Substitutions in a minibinder against a Pristionchus Kunitz domain protein

The target is a BPTI/Kunitz inhibitor domain-containing protein from Pristionchus.

Target sequence, possibly one domain of the protein: MLPSLCFLFLLACSVHAGEECGSKKIMYFFDNSRMTCFPIETVQCSPEAKERFTTQRDCQARSIPMDYNTCAANSPAVKRPNGESHCFREGMPLDNESNRCPAGSVCNVGMNVGMCCDKKIQDEYYEEAKATCSDGKKSITSTENEFNQPLVGKKCSHNFCPSGSACKEGKYLAWCCK

Starting minibinder: GVYGYMHRLFSRYKFVFMLIDEDTFEEAREEMMKEFQEYLEEEGFDEITEEEREDYEELFDEFLEKYIENIKEEKKER

The predicted pose of the binder on its target:
Amino acid sequence: MLPSLCFLFLLACSVHAGEECGSKKIMYFFDNSRMTCFPIETVQCSPEAKERFTTQRDCQARSIPMDYNTCAANSPAVKRPNGESHCFREGMPLDNESNRCPAGSVCNVGMNVGMCCDKKIQDEYYEEAKATCSDGKKSITSTENEFNQPLVGKKCSHNFCPSGSACKEGKYLAWCCK
Amino acid sequence: GVYGYMHRLFSRYKFVFMLIDEDTFEEAREEMMKEFQEYLEEEGFDEITEEEREDYEELFDEFLEKYIENIKEEKKER
């Protein structure tokens, strides 16, 4: 039975060569509210899988606007009395008294121009980004890059932590400890 | 354009530099530069001269160096 044998062979090759439908794997989704891509457990061949990415790199490259510059957690920029929020690193040629960030805010510098951001939000977000674990445990690193980068998600309910690790959830971010 | 691609790389890598420690900054910088060089070879090789490519690489490296200095200072303050 040639057609049936070819079908079975192709089905077996699919199982060995690629992702099996129904299996679960970590993919990345774009979160508009945070303007950031986060890991989430995803059922393969599902409608959700079609809109998600296998790497954070691809997700962010395709989802974040080219010229987008945001404060931590996509929080609102802090405006000076003149309504402007653009800034430069202290000591740069364009930095001057008229474009300094207001008290309680800091300049979140991008490629060449920054944005004034609430200091408390910046500090809280950066502290969570350290992915600190307690009791001598270590944070899980992402396998996506050639260098060590903590695996960081949005929520523990997204089930992105590997087996054998525990998910820790802060105010803005979540990470894995083992 | 090339400047637009630079902005995209910085936007994408901002999250990366926030997450990694200073011991890893050099490796991340090298990967970012490599990715930019690959872009210039794929998109700009027939559209830009070798001299222009070298100028873009130098400019990108200057932006990246200043950016990393800023991130180091921000992390030190925290």

Every structure and outcome here reflects a computational prediction, not a laboratory measurement.

In the first trial, A to F at position 28 was predicted to weaken binding greatly. A28, in the binder's second helix, had rested against the target's F147, and with phenylalanine there the complex could not be placed reliably. A large, rigid ring probably did not fit where a methyl group had. The starting sequence remained the working design.

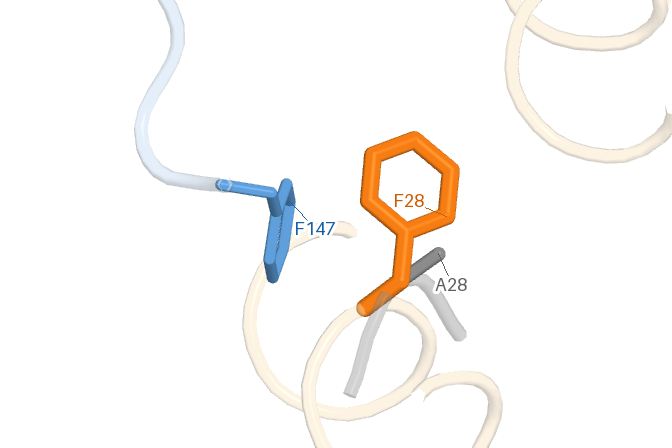
A to F at position 28 beside the target's F147, with the old side chain gray, the new one orange and target residues blue. Each close-up shows one of several predicted models, with close polar atoms joined by dashes; some don't hold up in repeat predictions, and the text doesn't count them.

Upon substitution of F to W at position 63, the modelled complex formed much less readily. F63, in the third helix, had packed against the target's M111 and N112, whereas the variant had no dependable binding geometry. The larger indole may have overfilled the space, and phenylalanine stayed.

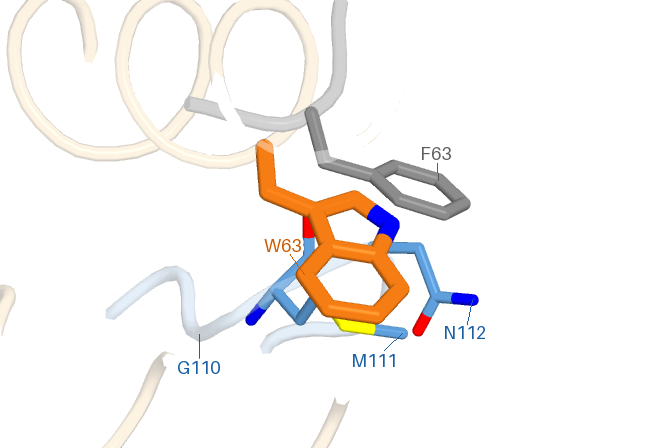
F to W at position 63 near the target's G110, M111 and N112, with the variant laid onto the earlier design's pose.

Next came Y to T at position 13, and predicted binding deteriorated sharply against the working design. Y13, in the first helix, had made no lasting contact with the target, so lost contacts do not explain why the variant's placement became uncertain. Perhaps the small, branched threonine supported the helix less well. It was discarded.

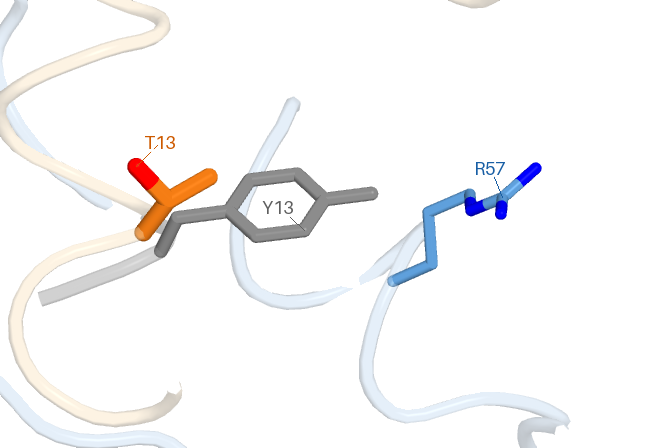
Y to T at position 13 near the target's R57.

Given R to Y at position 78, the model expected diminished binding. The binder's terminal R78 had formed a salt bridge with the target's D123 and leaned on Y126. Tyrosine gave up both charge and flexibility, but with no trustworthy pose for the variant, the cause was unclear. The working design was unchanged.

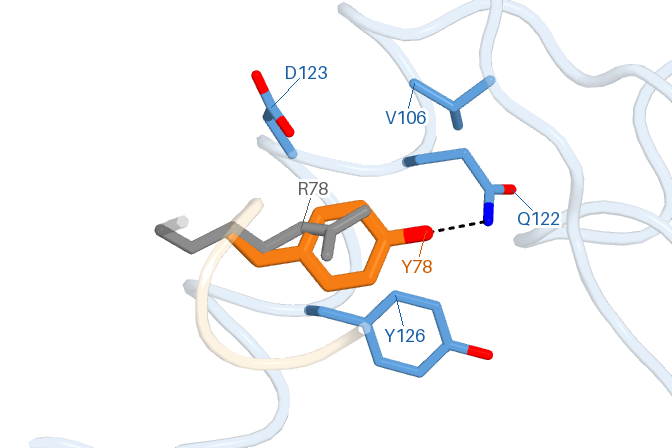
R to Y at position 78 near the target's Q122, D123 and Y126.

With R to M at position 78, predicted binding was enhanced. Methionine retained the packing on the target's Y126 without the salt bridge. Elsewhere, binder F15 and E35 gained packing on target A129 and R57, respectively, while binder L19 left Q149. Since methionine and tyrosine both lack the charge, a flexible, nonpolar chain seemed to suit this spot better than a stiff ring. M78 entered the working design.

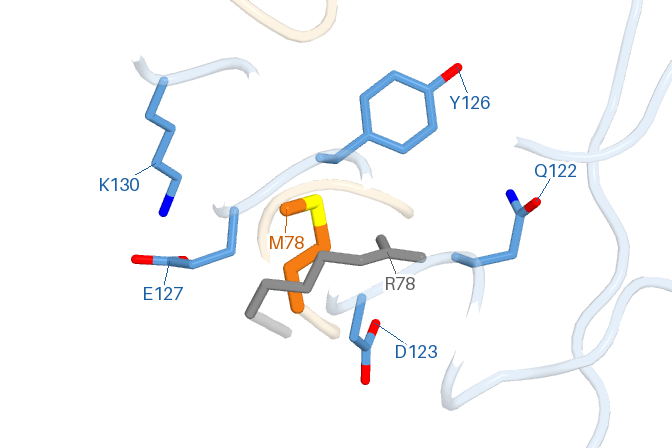
R to M at position 78 near the target's D123, Y126 and E127.

R to A at position 8 was computed to weaken binding severely. From the first helix, R8 had hydrogen-bonded to the backbone of the target's A61 and I64 and packed against A61 and M66. Alanine has neither the reach nor the side-chain donors for this, which likely explains why no convincing complex emerged. Arginine was retained.

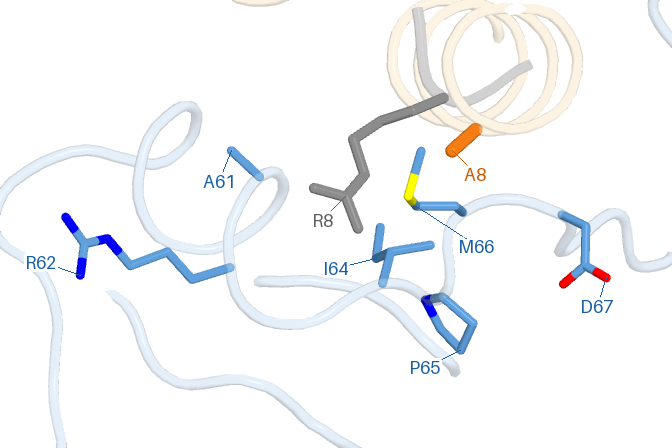
R to A at position 8 near the target's A61, I64 and M66.

Upon substitution of L to V at position 19, the complex was predicted to form more readily. L19, at the end of the first helix, had touched the target's A129, and valine touched K130 and P150 as well. Binder Y5, H7 and K14 gained packing on target M66, D67 and Y126, respectively, although K14 lost a hydrogen bond to the V109 backbone. The shorter side chain may have let the whole helix settle more snugly. V19 was carried forward.

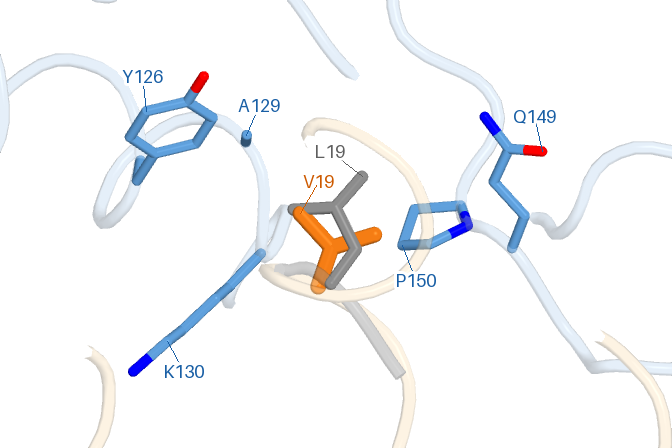
L to V at position 19 near the target's A129, K130 and P150.

For K to P at position 66, computed binding fell far below that of the working design. K66 had no persistent target contact, and proline only grazed the target's R89. Contacts shifted along the first helix, where binder Y5 and M6 lost their packing on target M66 and M111. Proline lacks a backbone amide hydrogen and probably distorted the third helix, so lysine stayed.

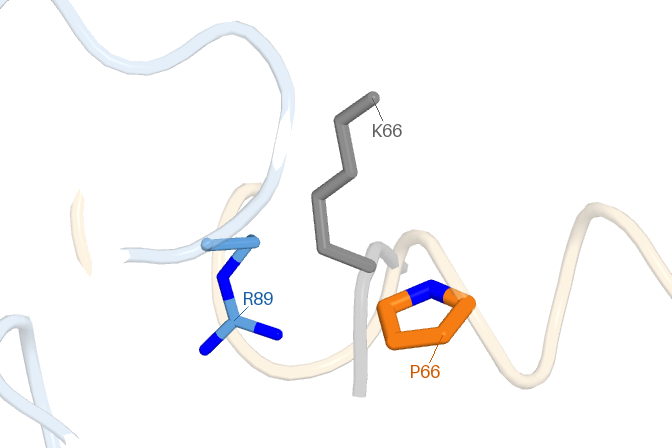
K to P at position 66 near the target's R89, with the old binder laid onto the new pose.

Given E to Q at position 74, the model expected essentially unaltered binding. E74, in the third helix, had only brushed the target's Q122, whereas glutamine, whose amide can donate hydrogen bonds, bonded to N108 and the V109 backbone. However, binder Y5, K14 and F15 lost packing on target M66, Y126 and L173, respectively. Gains and losses apparently cancelled, and the substitution was not adopted.

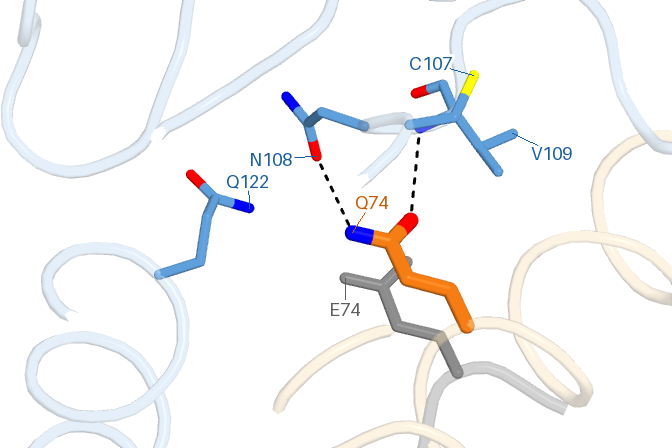
E to Q at position 74 near the target's N108, V109 and Q122.

With S to N at position 11, predicted binding was reduced. S11, in the first helix, had lain lightly against the target's Y68 and N69. Asparagine hydrogen-bonded to the Y68 backbone and packed on N69, but binder Y5 and K14 again lost their packing, and F15 exchanged target V152 for Y126. The larger side chain may have nudged the helix, costing more than its hydrogen bond returned. Serine was kept.

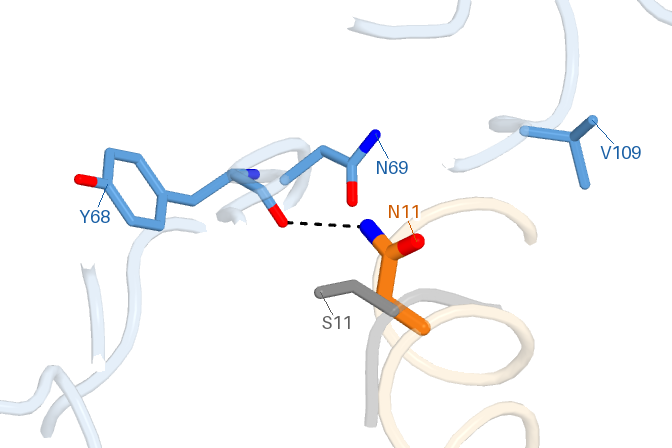
S to N at position 11 near the target's Y68 and N69.

Y to F at position 3, together with E to S at position 74, was predicted to weaken binding. Either ring at position 3 only skimmed the target's M111, and serine lost the faint contact with Q122. Binder H7 and K14 also came away from target D67 and Y126. Neither substitution could be blamed individually, and both were dropped.

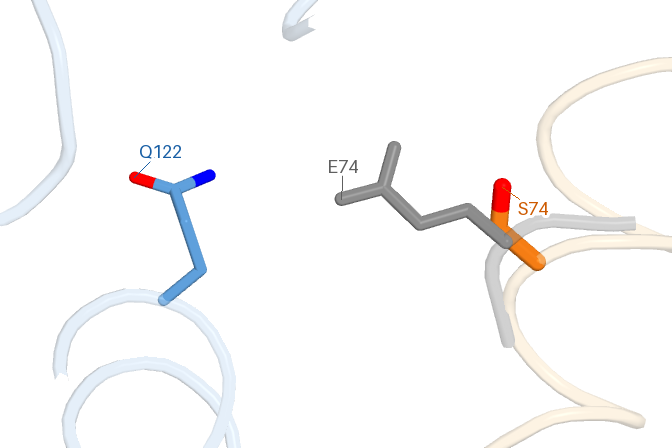
E to S at position 74 near the target's Q122.

Upon substitution of A to I at position 28, the modelled complex formed about as readily as before. Isoleucine packed on the target's F147 as alanine had, while a few contacts from the first helix lapsed, including binder V19 with target K130. This site apparently had room for a moderate aliphatic group, though not for the earlier phenylalanine. Alanine remained.

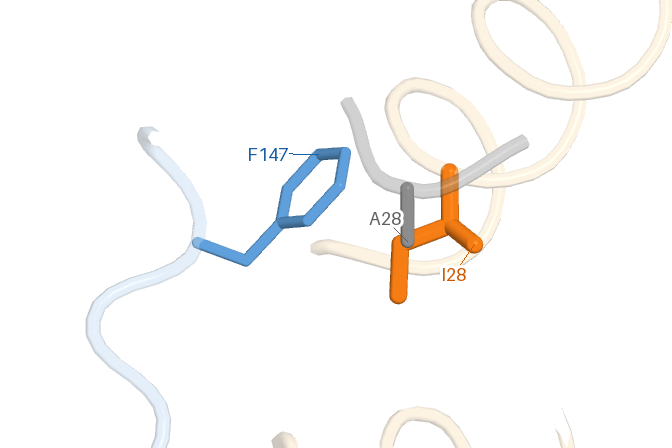
A to I at position 28 beside the target's F147.

The next trial paired K to S at position 14 with E to N at position 27, and predicted binding deteriorated greatly. K14 had hydrogen-bonded to the target's N108 and packed on Y126, while serine merely grazed M111. In the second helix, E27 had packed on the target's F147, and asparagine made no stable contact. Both shorter side chains plausibly fell short of their partners, though their shares of the loss could not be separated. Neither was kept.

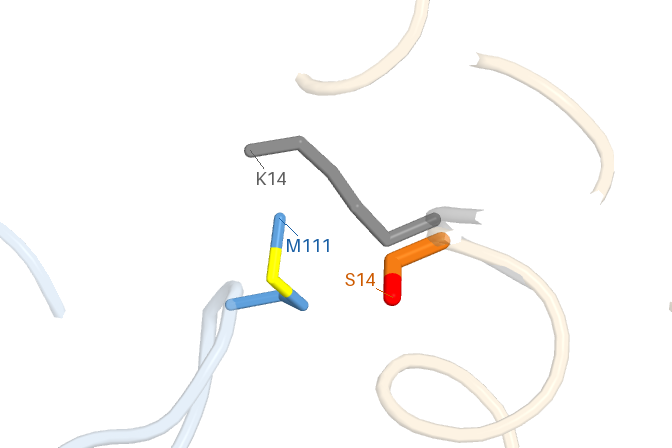
K to S at position 14 near the target's M111, with the old binder laid onto the new pose.

Given R to M at position 12 and F to M at position 15, the model expected improved binding. R12 had packed on the target's Q60 with its positive charge close to that of R57, whereas neutral M12 packed on both. M15 kept the contacts with target Y125 and A129, gave up V152 and L173, and added Y126. Binder G4 gained a backbone hydrogen bond with target D67, and binder Y13 met R57, although binder E31 lost its salt bridge to that arginine. Relief of charge repulsion and a more pliable fit may each have helped, but neither was tested alone. Both substitutions joined the working design.

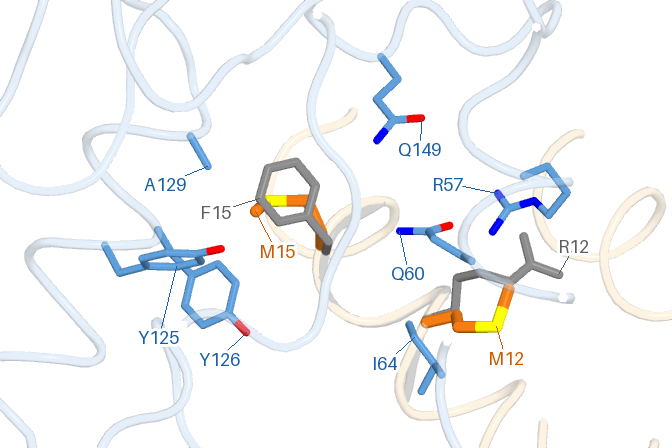
R to M at position 12 and F to M at position 15 near the target's R57, Q60, Y125, Y126 and A129.

With I to L at position 20, predicted binding was roughly maintained. I20, in the loop after the first helix, had packed on the target's F147 and Q149, and leucine kept only F147. Binder M15 and T24 also lost contact with target Y126 and F147, respectively. The similar hydrophobic bulk seemed sufficient but offered no advantage, so isoleucine stayed.

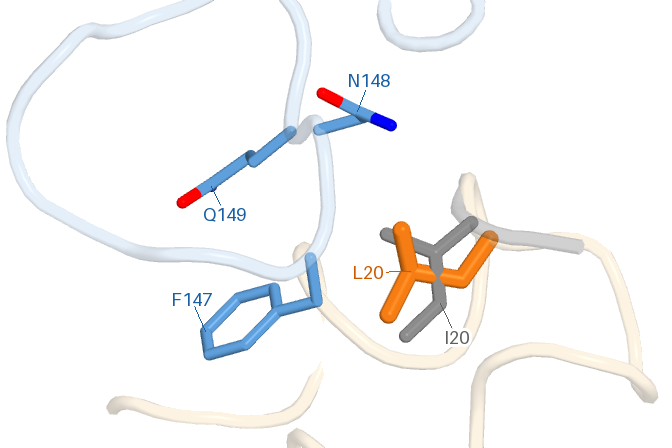
I to L at position 20 near the target's F147 and Q149.

The best design overall carried R to M at position 12, F to M at position 15, L to V at position 19 and R to M at position 78. Its modelled interface was confident, and its predicted binding was far better than that of the starting design.

Final minibinder: GVYGYMHRLFSMYKMVFMVIDEDTFEEAREEMMKEFQEYLEEEGFDEITEEEREDYEELFDEFLEKYIENIKEEKKEM

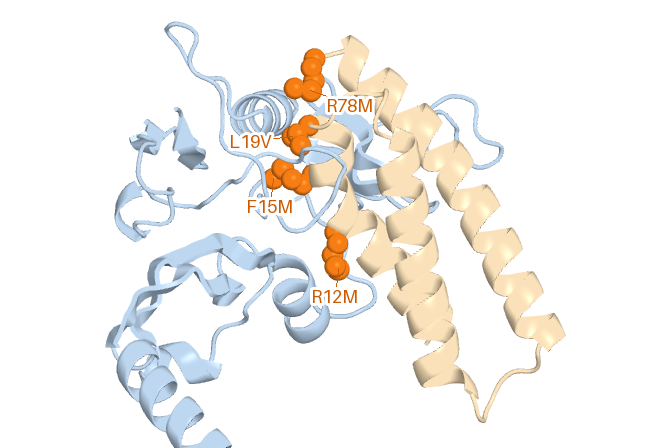
The whole final complex, with the target pale blue, the binder pale orange and side chains that differ from the start as orange spheres.

The predictions favored a binder whose first helix carried most of the interface. Its polar contacts came from R8, reaching the target's A61 and I64 backbone, and K14, reaching N108, while small S11 was preferred to asparagine. Nonpolar residues covered the target's Y125 to K130 stretch, with compact valine at position 19 and flexible methionine at 78. Methionines at 12 and 15 were favored as a pair, leaving neutral M12 and acidic E35 beside the target's R57. Around the target's F147, alanine or isoleucine served at position 28 and isoleucine or leucine at 20, while binder F63 covered target M111 and N112.

The predictions argued against added aromatic bulk at positions 28, 63 and 78, alanine at 8, threonine at 13, proline within the third helix, and shortening K14 and E27 together. Extra hydrogen bonds at positions 11 and 74 brought no predicted gain, and both came with lost packing elsewhere.